# An antibody Fv against KhpA

The target is the RNA-binding protein KhpA from Acidobacteriota.

Target sequence: MNFEAFVTDVLTPVLDHPEALRVEVKGEGRKMDVLIFAEPKDRGRIIGKGGRMISSLRTLAKAAGEKAGLNVSLELYDGDEPRER

Starting Fv, numbered sequentially along each chain: VH: EVQLQESGPSLVKPSQTLSLTCSVTGDSITSNRLSWIRKFPGNKLEYMGYIWSERYTYYHPSLKSRISITRDTSKNQYYLQLNSVTTEDTATYYCASLDGEVWGAGTTVTVSS VL: DIVLTQSPATLSVTPGDSVSLSCRASQSVGEVLHWYQQKSHESPRLLIKYASQRLSGIPSRFSGSGSGTDFTLSINSVETEDFGMYFCQQTLQGPRTFGGGTKLEIK

This is the structural model for those sequences.
């Protein structure tokens, strides 16, 4: 599964600022990290009521990863500015 | 079951660097996400920062000039380095998972001459 | 920074009483507000995430409610093991911040 495309397709319709959406995917062996960056005021929309939206995204990503033999972690970045390498 | 444990000196002199280690047992570093939090005398908690991966770290703005959070995945360890400490850095230091579900026991560090 | 103000600072009760602890944010955090318990000589323990989602293993006497700026942690029929500090935390926007805490103590 292309997790960048998947997250982008799911979130674009629900964000006020989809143009600020960025998804970074990094793999190390069997581990895959999916990190979501969005406009700060859109973070609540990604999390959803009671955390249900972000929890559902994590569950779907984990299930898809397990089928491919991967341990997938999906999270939303909550800092002001990502640090460059 | 994941367990976290902090280690390092209990006493550091002003102007020195405070260096702490968080050791992870019971599981590998599967989330690549670990936080450092400290509790001052008087029960005030401060979220110092976290590491997401070697490319992404977040630091509290007031600490940004003197803090470093790093990891070594081969050793299942995370590190906190705080430069130029003062007595106001006296606190109990915790490492915790980013989601806050797992915490270390904490280590008390006193900054004194 | 988003400031979280907890009240009361201290709440003295008898086991069996029901209590409510308040957390007020300086600006809206939606539902991205979490509750921790910290007993003497222990590390914090997450009780409630996202305002109302109780973690597995947390007794049902704990419940959370609220959104925006006003949040409540409720403990129905306080038990002796519940005495200690309670902190709210927001993680919507960095820096992540904690409230000043409410001490729940035996009367």
């Amino acid at each position: 599964m292309n997790f960048e495309a998947f997250v982008t397709d799911v979130l674009t319709p629900v964000l006020d600022h989809p143009e600020a959406l960025r998804v970074e995917v990094k793999g190390e062996g069997r581990k895959m990290d999916v990190l979501i960056f969005a406009e700060p005021k859109d973070r609540g929309r990604i999390i959803g009521k009671g955390g249900r939206m972000i929890s559902s995204l994590r569950t779907l990503a984990k299930a898809a990863g397990e089928k491919a033999g991967l341990n997938v972690s999906l999270e939303l970045y909550d800092g002001d500015e990502p640090r460059e390498r | 079951e994941v367990q976290l444990q902090e280690s390092g000196p209990s006493l550091v002199k002003p102007s020195q660097t405070l260096s702490l280690t968080c050791s992870v047992t019971g599981d590998s570093i599967t989330s690549n996400r670990l936080s450092w939090i400290r509790k001052f005398p008087g029960n005030k908690l401060e979220y110092m920062g976290y590491i997401w991966s070697e490319r992404y770290t977040y630091y509290h703005p007031s600490l940004k000039s003197r803090i470093s959070i790093t990891r070594d995945t081969s050793k299942n360890q995370y590190y906190l380095q705080l430069n130029s400490v003062t007595t106001e850095d006296t606190a109990t230091y915790y490492c915790a998972s980013l989601d806050g579900e797992v915490w270390g026991a904490g280590t008390t560090v006193t900054v004194s001459s | 920074d988003i400031v979280l103000t907890q009240s009361p600072a201290t709440l003295s009760v008898t086991p069996g009483d029901s209590v409510s602890l308040s957390c007020r944010a300086s600006q809206s955090v939606g539902e991205v507000l979490h509750w921790y318990q910290q007993k003497s000589h222990e590390s914090p323990r997450l009780l409630i995430k996202y305002a109302s989602q109780r973690l597995s293993g947390i007794p049902s006497r704990f419940s959370g409610s609220g959104s925006g700026t006003d949040f409540t942690l409720s403990i129905n029929s306080v038990e002796t093991e519940d005495f200690g500090m309670y902190f709210c935390q927001q993680t919507l926007q960095g820096p992540r911040t904690f409230g000043g805490g409410t001490k729940l103590e035996i009367k």

All structures and outcomes here are computed, with each effect judged at a predicted interface rather than measured.

## Loops of both chains

Heavy-chain S31H with light-chain V32Y + G94K is predicted to be severely damaging. Originally, light-chain V32 rests on target I47, light-chain G94 makes a backbone hydrogen bond with target D78, and heavy-chain S31 grazes target D33. All three replacements are larger, so crowding is plausible, but the mutant cannot be placed reliably enough to tell.

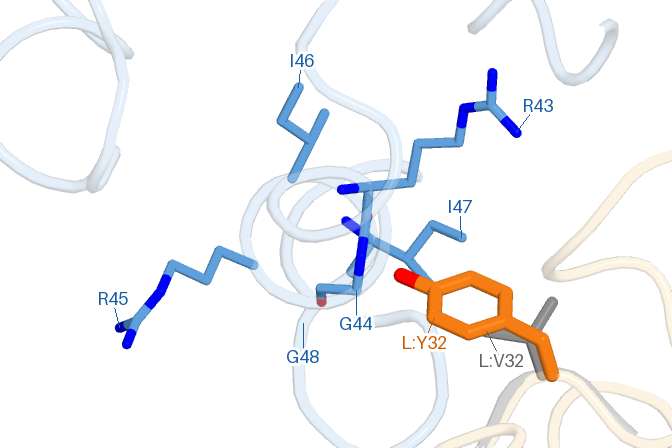
Light-chain V32Y near target R43 and I47, with the mutant laid onto the earlier pose, the old side chain gray, the new one orange and target residues blue. Each close-up shows one of several predicted models, with close polar atoms joined by dashes; only those that persist from model to model count as bonds in the text.

Heavy-chain S28H + R55N + Y58E is far less likely to bind, by the model, and its pose is uncertain too. Of the original residues, only Y58 makes a firm contact, against target G79. Trading that ring for a carboxylate near the acidic target D78 could be costly, though the edit is not tested alone.

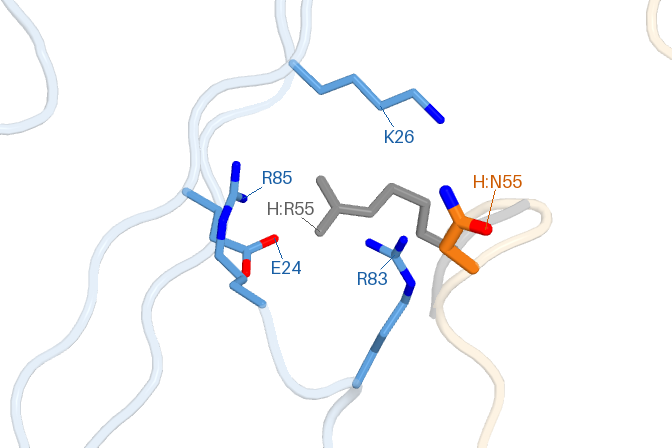
Heavy-chain R55N with target E24, K26, R83 and R85.

Heavy-chain E54S + L98K with light-chain G30D is expected to help. Heavy-chain E54 pairs with target K26 but also lies close to target E28; serine gives up the salt bridge and removes the repulsion. The pose shifts, and heavy-chain S53 gains a hydrogen bond to target D33. Heavy-chain K98 has no stable partner here and light-chain D30 only brushes target G44, so charge relief is a reasonable but unproven explanation. This becomes the working design.

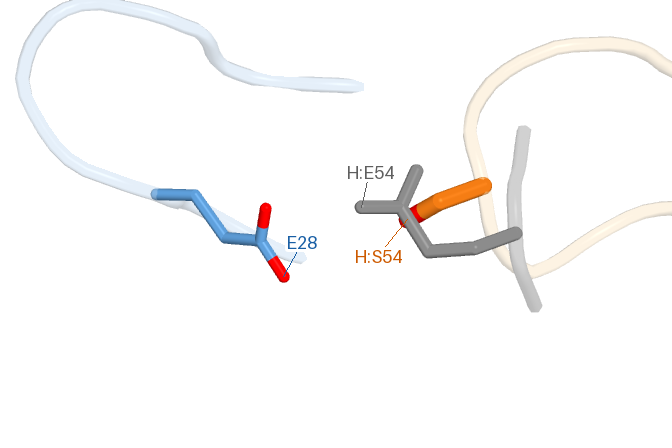
Heavy-chain E54S beside target E28, with the old binder laid onto the new pose.

## The heavy chain along the target's strands

Heavy-chain S31N + S53Q with light-chain Q53V is predicted to stabilize the complex. Heavy-chain N31 and Q53 both hydrogen-bond to target S73, and the glutamine lies against target D33 where serine had bonded to it. The longer amides seem to suit this polar surface. Heavy-chain R55 also gains a salt bridge to target E28, while light-chain position 53 remains marginal. All three edits are carried forward.

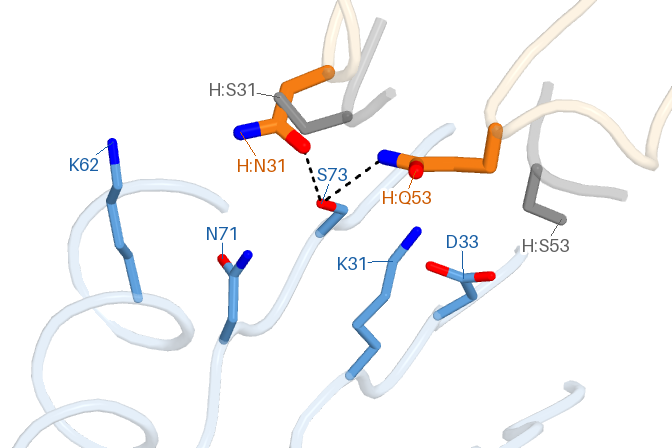
Heavy-chain S53Q + S31N with target D33, N71 and S73.

Heavy-chain N31S + Q53S with light-chain V53T is inferior by the score. Restoring the serines removes both hydrogen bonds to target S73, and recovering the bond to target D33 apparently does not compensate. Light-chain position 53 skims target G50 either way, which points toward the heavy-chain pair without separating its members.

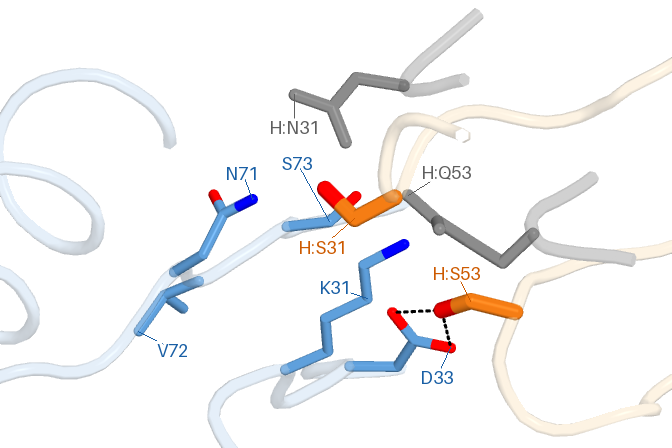
Heavy-chain Q53S + N31S with target D33, N71 and S73.

Heavy-chain R55N + T57D with light-chain R96Q is expected to hurt. Heavy-chain position 55 loses salt bridges to target E28 and D33, and light-chain position 96 keeps only a hydrogen bond to target D78. In the shifted pose, heavy-chain D57 pairs with target R85 but lacks threonine's backbone bond to target Y77. Removing two arginines that face acidic residues probably outweighs the new pairing.

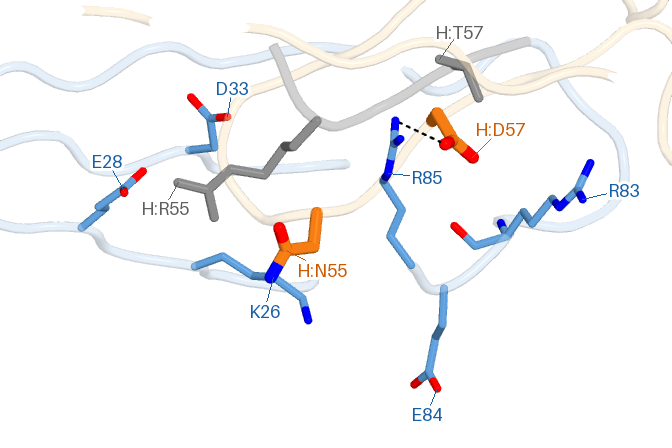
Heavy-chain R55N + T57D with target E28, D33 and R85.

## The middle of CDR-H2

Heavy-chain W52F + Q53S + S54N is predicted to be tolerated, with no clear gain. F52 keeps tryptophan's contacts with target D33, L35, S73 and E75, missing only L74. S53 bonds to target D33 instead of S73, and N54 adds a backbone bond to target R85. Gains and losses may cancel, but tryptophan looks dispensable. The working design is unchanged.

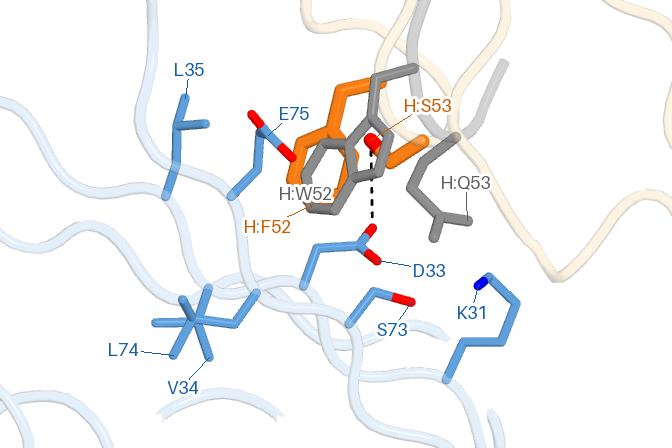
Heavy-chain W52F + Q53S with target D33, L35, S73 and E75.

For heavy-chain Y56F alone, the score is about the same. The ring still lies on target L35, although contact with target D33 goes. The hydroxyl seems to add little in this pose, and tyrosine stays.

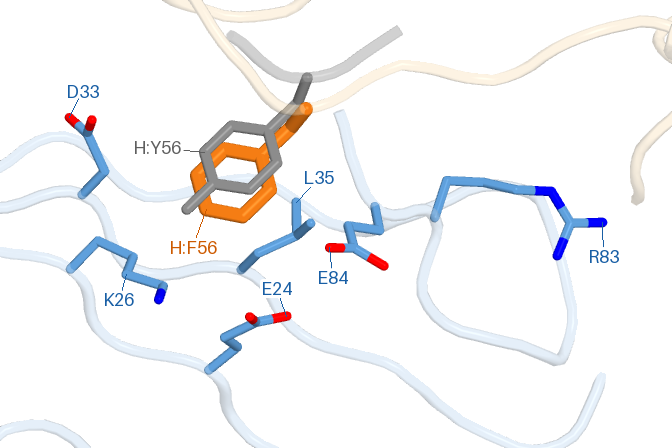
Heavy-chain Y56F with target K26, D33 and L35.

The mutant with heavy-chain S54E + Y58N and light-chain V32W is predicted to destabilize the complex greatly, and no trustworthy pose emerges. It restores an acid that earlier sat near target E28, removes the ring covering target Y77, D78 and G79, and enlarges the side chain facing target I47. Any of these could be responsible.

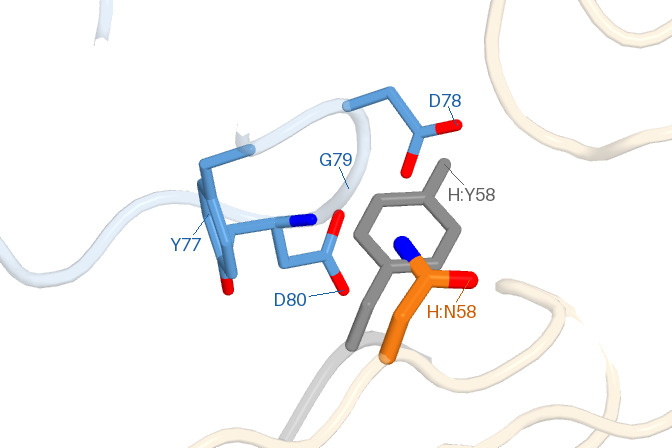
Heavy-chain Y58N with target Y77, D78 and G79.

Heavy-chain Y56N makes the Fv less likely to bind, by the model. Asparagine still touches target L35, but the pose moves: heavy-chain N31 and W52 lose contacts with target S73, while heavy-chain S54 gains hydrogen bonds to target D33. Since phenylalanine is tolerated here, the ring's broad hydrophobic face is probably what matters.

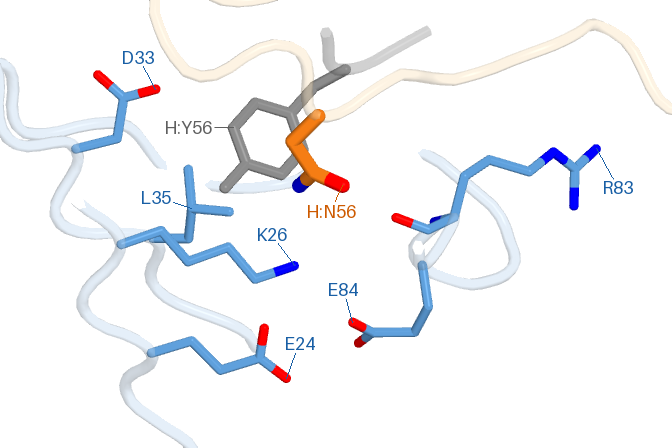
Heavy-chain Y56N with target K26, D33 and L35.

Heavy-chain W52L is predicted to be advantageous. Leucine touches only target D33 and E75, giving up L35, S73 and L74, but the binder settles differently. Heavy-chain Q53 leaves target S73 to lie on K31 and bond to the backbone of M32 and N71. Heavy-chain S54 now nestles against target K26 and G27 and hydrogen-bonds to D33. The smaller side chain may let the surrounding loop seat better. L52 joins the working design.

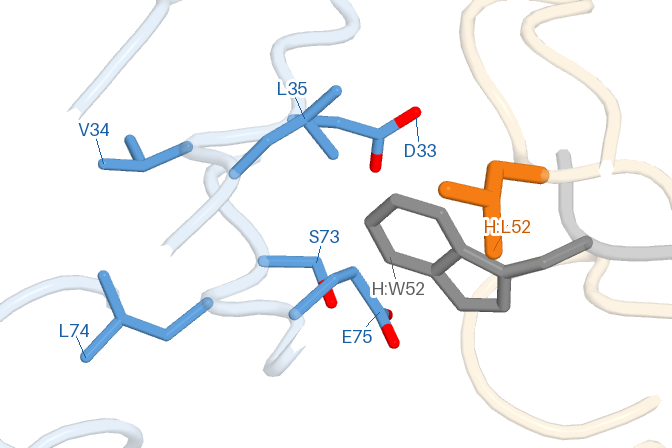
Heavy-chain W52L with target D33, L35, S73 and E75.

## CDR-H2 and the light-chain loops

Heavy-chain L52Y + S54Y with light-chain Q93R is inferior by the score. Heavy-chain Y52 adds hydrogen bonds to target S73 and L74, and light-chain R93 pairs with target D80. However, the pose shifts, heavy-chain Y54 exchanges serine's bonds to target D33 for contact with E28, and heavy-chain Y50 loses contacts with target D78. The new interactions apparently do not pay for the disturbed ones.

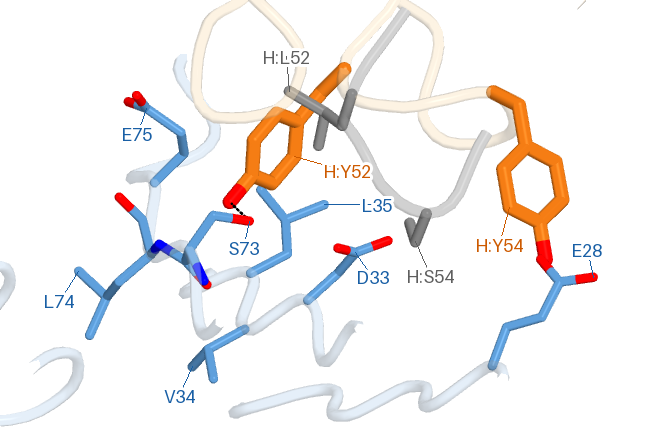
Heavy-chain L52Y + S54Y with target E28, D33, S73 and L74.

Heavy-chain S54Q with light-chain L92Y + R96M is expected to hurt badly. In the altered pose, heavy-chain Q54 merely grazes target K31, and serine's bonds to target D33 are gone. Light-chain Y92 loses leucine's packing and backbone bond with target R43, and light-chain M96 touches target D78 but cannot pair with its charge. Three sites weaken together, so the blame cannot be divided.

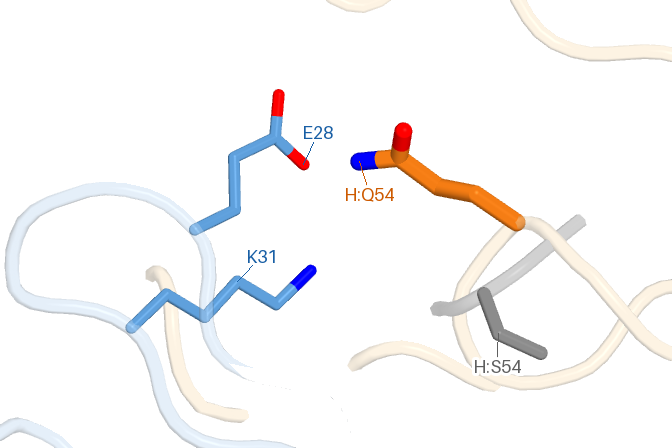
Heavy-chain S54Q near target E28 and K31, with the old binder laid onto the new pose.

The model finds heavy-chain L52Y + Q53Y + Y58S much less likely to bind. Y52 reaches target L35, Y77 and the backbone of L76 as the binder moves. Y53 still lies on target K31 but loses glutamine's bonds to the backbone of target M32 and N71, and S58 keeps target Y77 while releasing D78 and G79. Extra aromatic surface seems a poor substitute for those contacts.

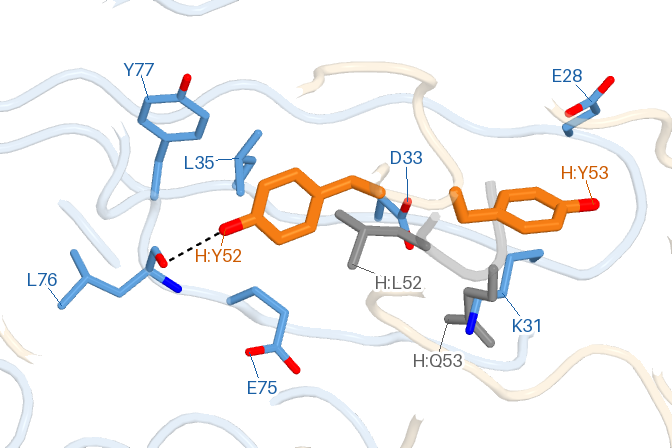
Heavy-chain Q53Y + L52Y with target K31, D33, L35 and Y77.

Light-chain D30G is predicted to be neutral. Aspartate only brushes target G44, and glycine makes no lasting contact. This suggests that the earlier gain came from heavy-chain E54S or L98K, although the pose has changed since. D30 stays.

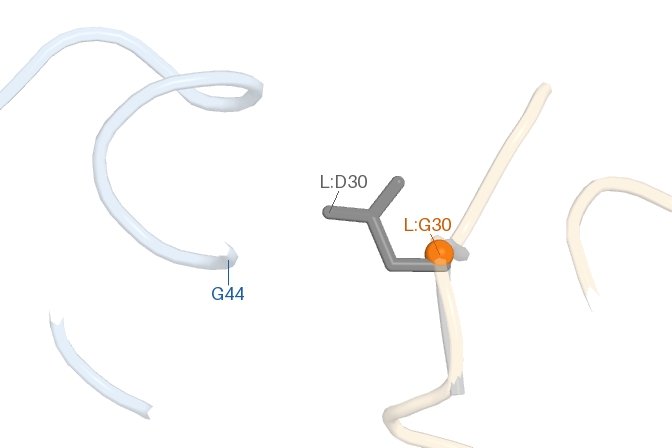
Light-chain D30G beside target G44.

## The resulting interface

The best design carries heavy-chain S31N + W52L + S53Q + E54S + L98K and light-chain G30D + Q53V. It is far superior to the start by the score, and its interface is predicted with confidence.

Its sequence: VH: EVQLQESGPSLVKPSQTLSLTCSVTGDSITNNRLSWIRKFPGNKLEYMGYILQSRYTYYHPSLKSRISITRDTSKNQYYLQLNSVTTEDTATYYCASKDGEVWGAGTTVTVSS VL: DIVLTQSPATLSVTPGDSVSLSCRASQSVDEVLHWYQQKSHESPRLLIKYASVRLSGIPSRFSGSGSGTDFTLSINSVETEDFGMYFCQQTLQGPRTFGGGTKLEIK

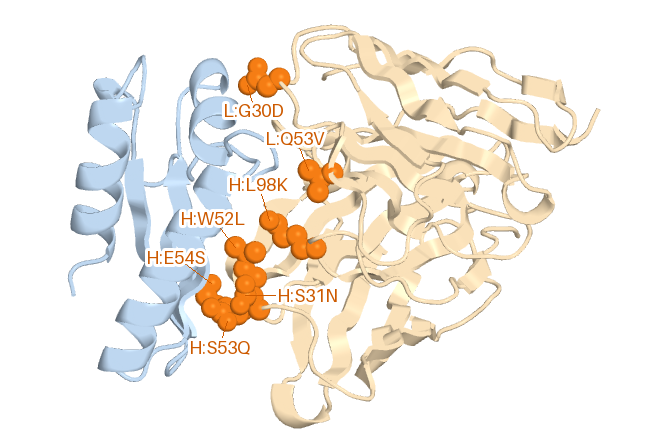
The whole final complex, with the target pale blue, the binder pale orange and side chains that differ from the start as orange spheres.

Along the target's strands, the predictions favor a compact, largely polar CDR-H2. On the heavy chain, that means leucine at 52, glutamine at 53 to reach the target backbone, serine at 54 against target D33, and an aromatic ring at 56 over target L35, with asparagine at 31 beside target S73. The preferences at 52 and 56 rest on single edits; the others are inferred from combinations.

The target's acidic residues appear to want positive partners: heavy-chain R55 and framework R71 at E28, heavy-chain R33 and K98 at E75, and light-chain R96 at D78. Heavy-chain Y50 and Y58 cover the target's Y77–G79 loop, while light-chain V32 and Y50 pack against target I47 and light-chain L92 holds target R43.

The predictions argue against losing the ring at heavy-chain 56. Less directly, they disfavor an acid or, once L52 is present, a bulky residue at heavy-chain 54, as well as removing heavy-chain Y58 or light-chain R96 and putting large aromatics at light-chain 32.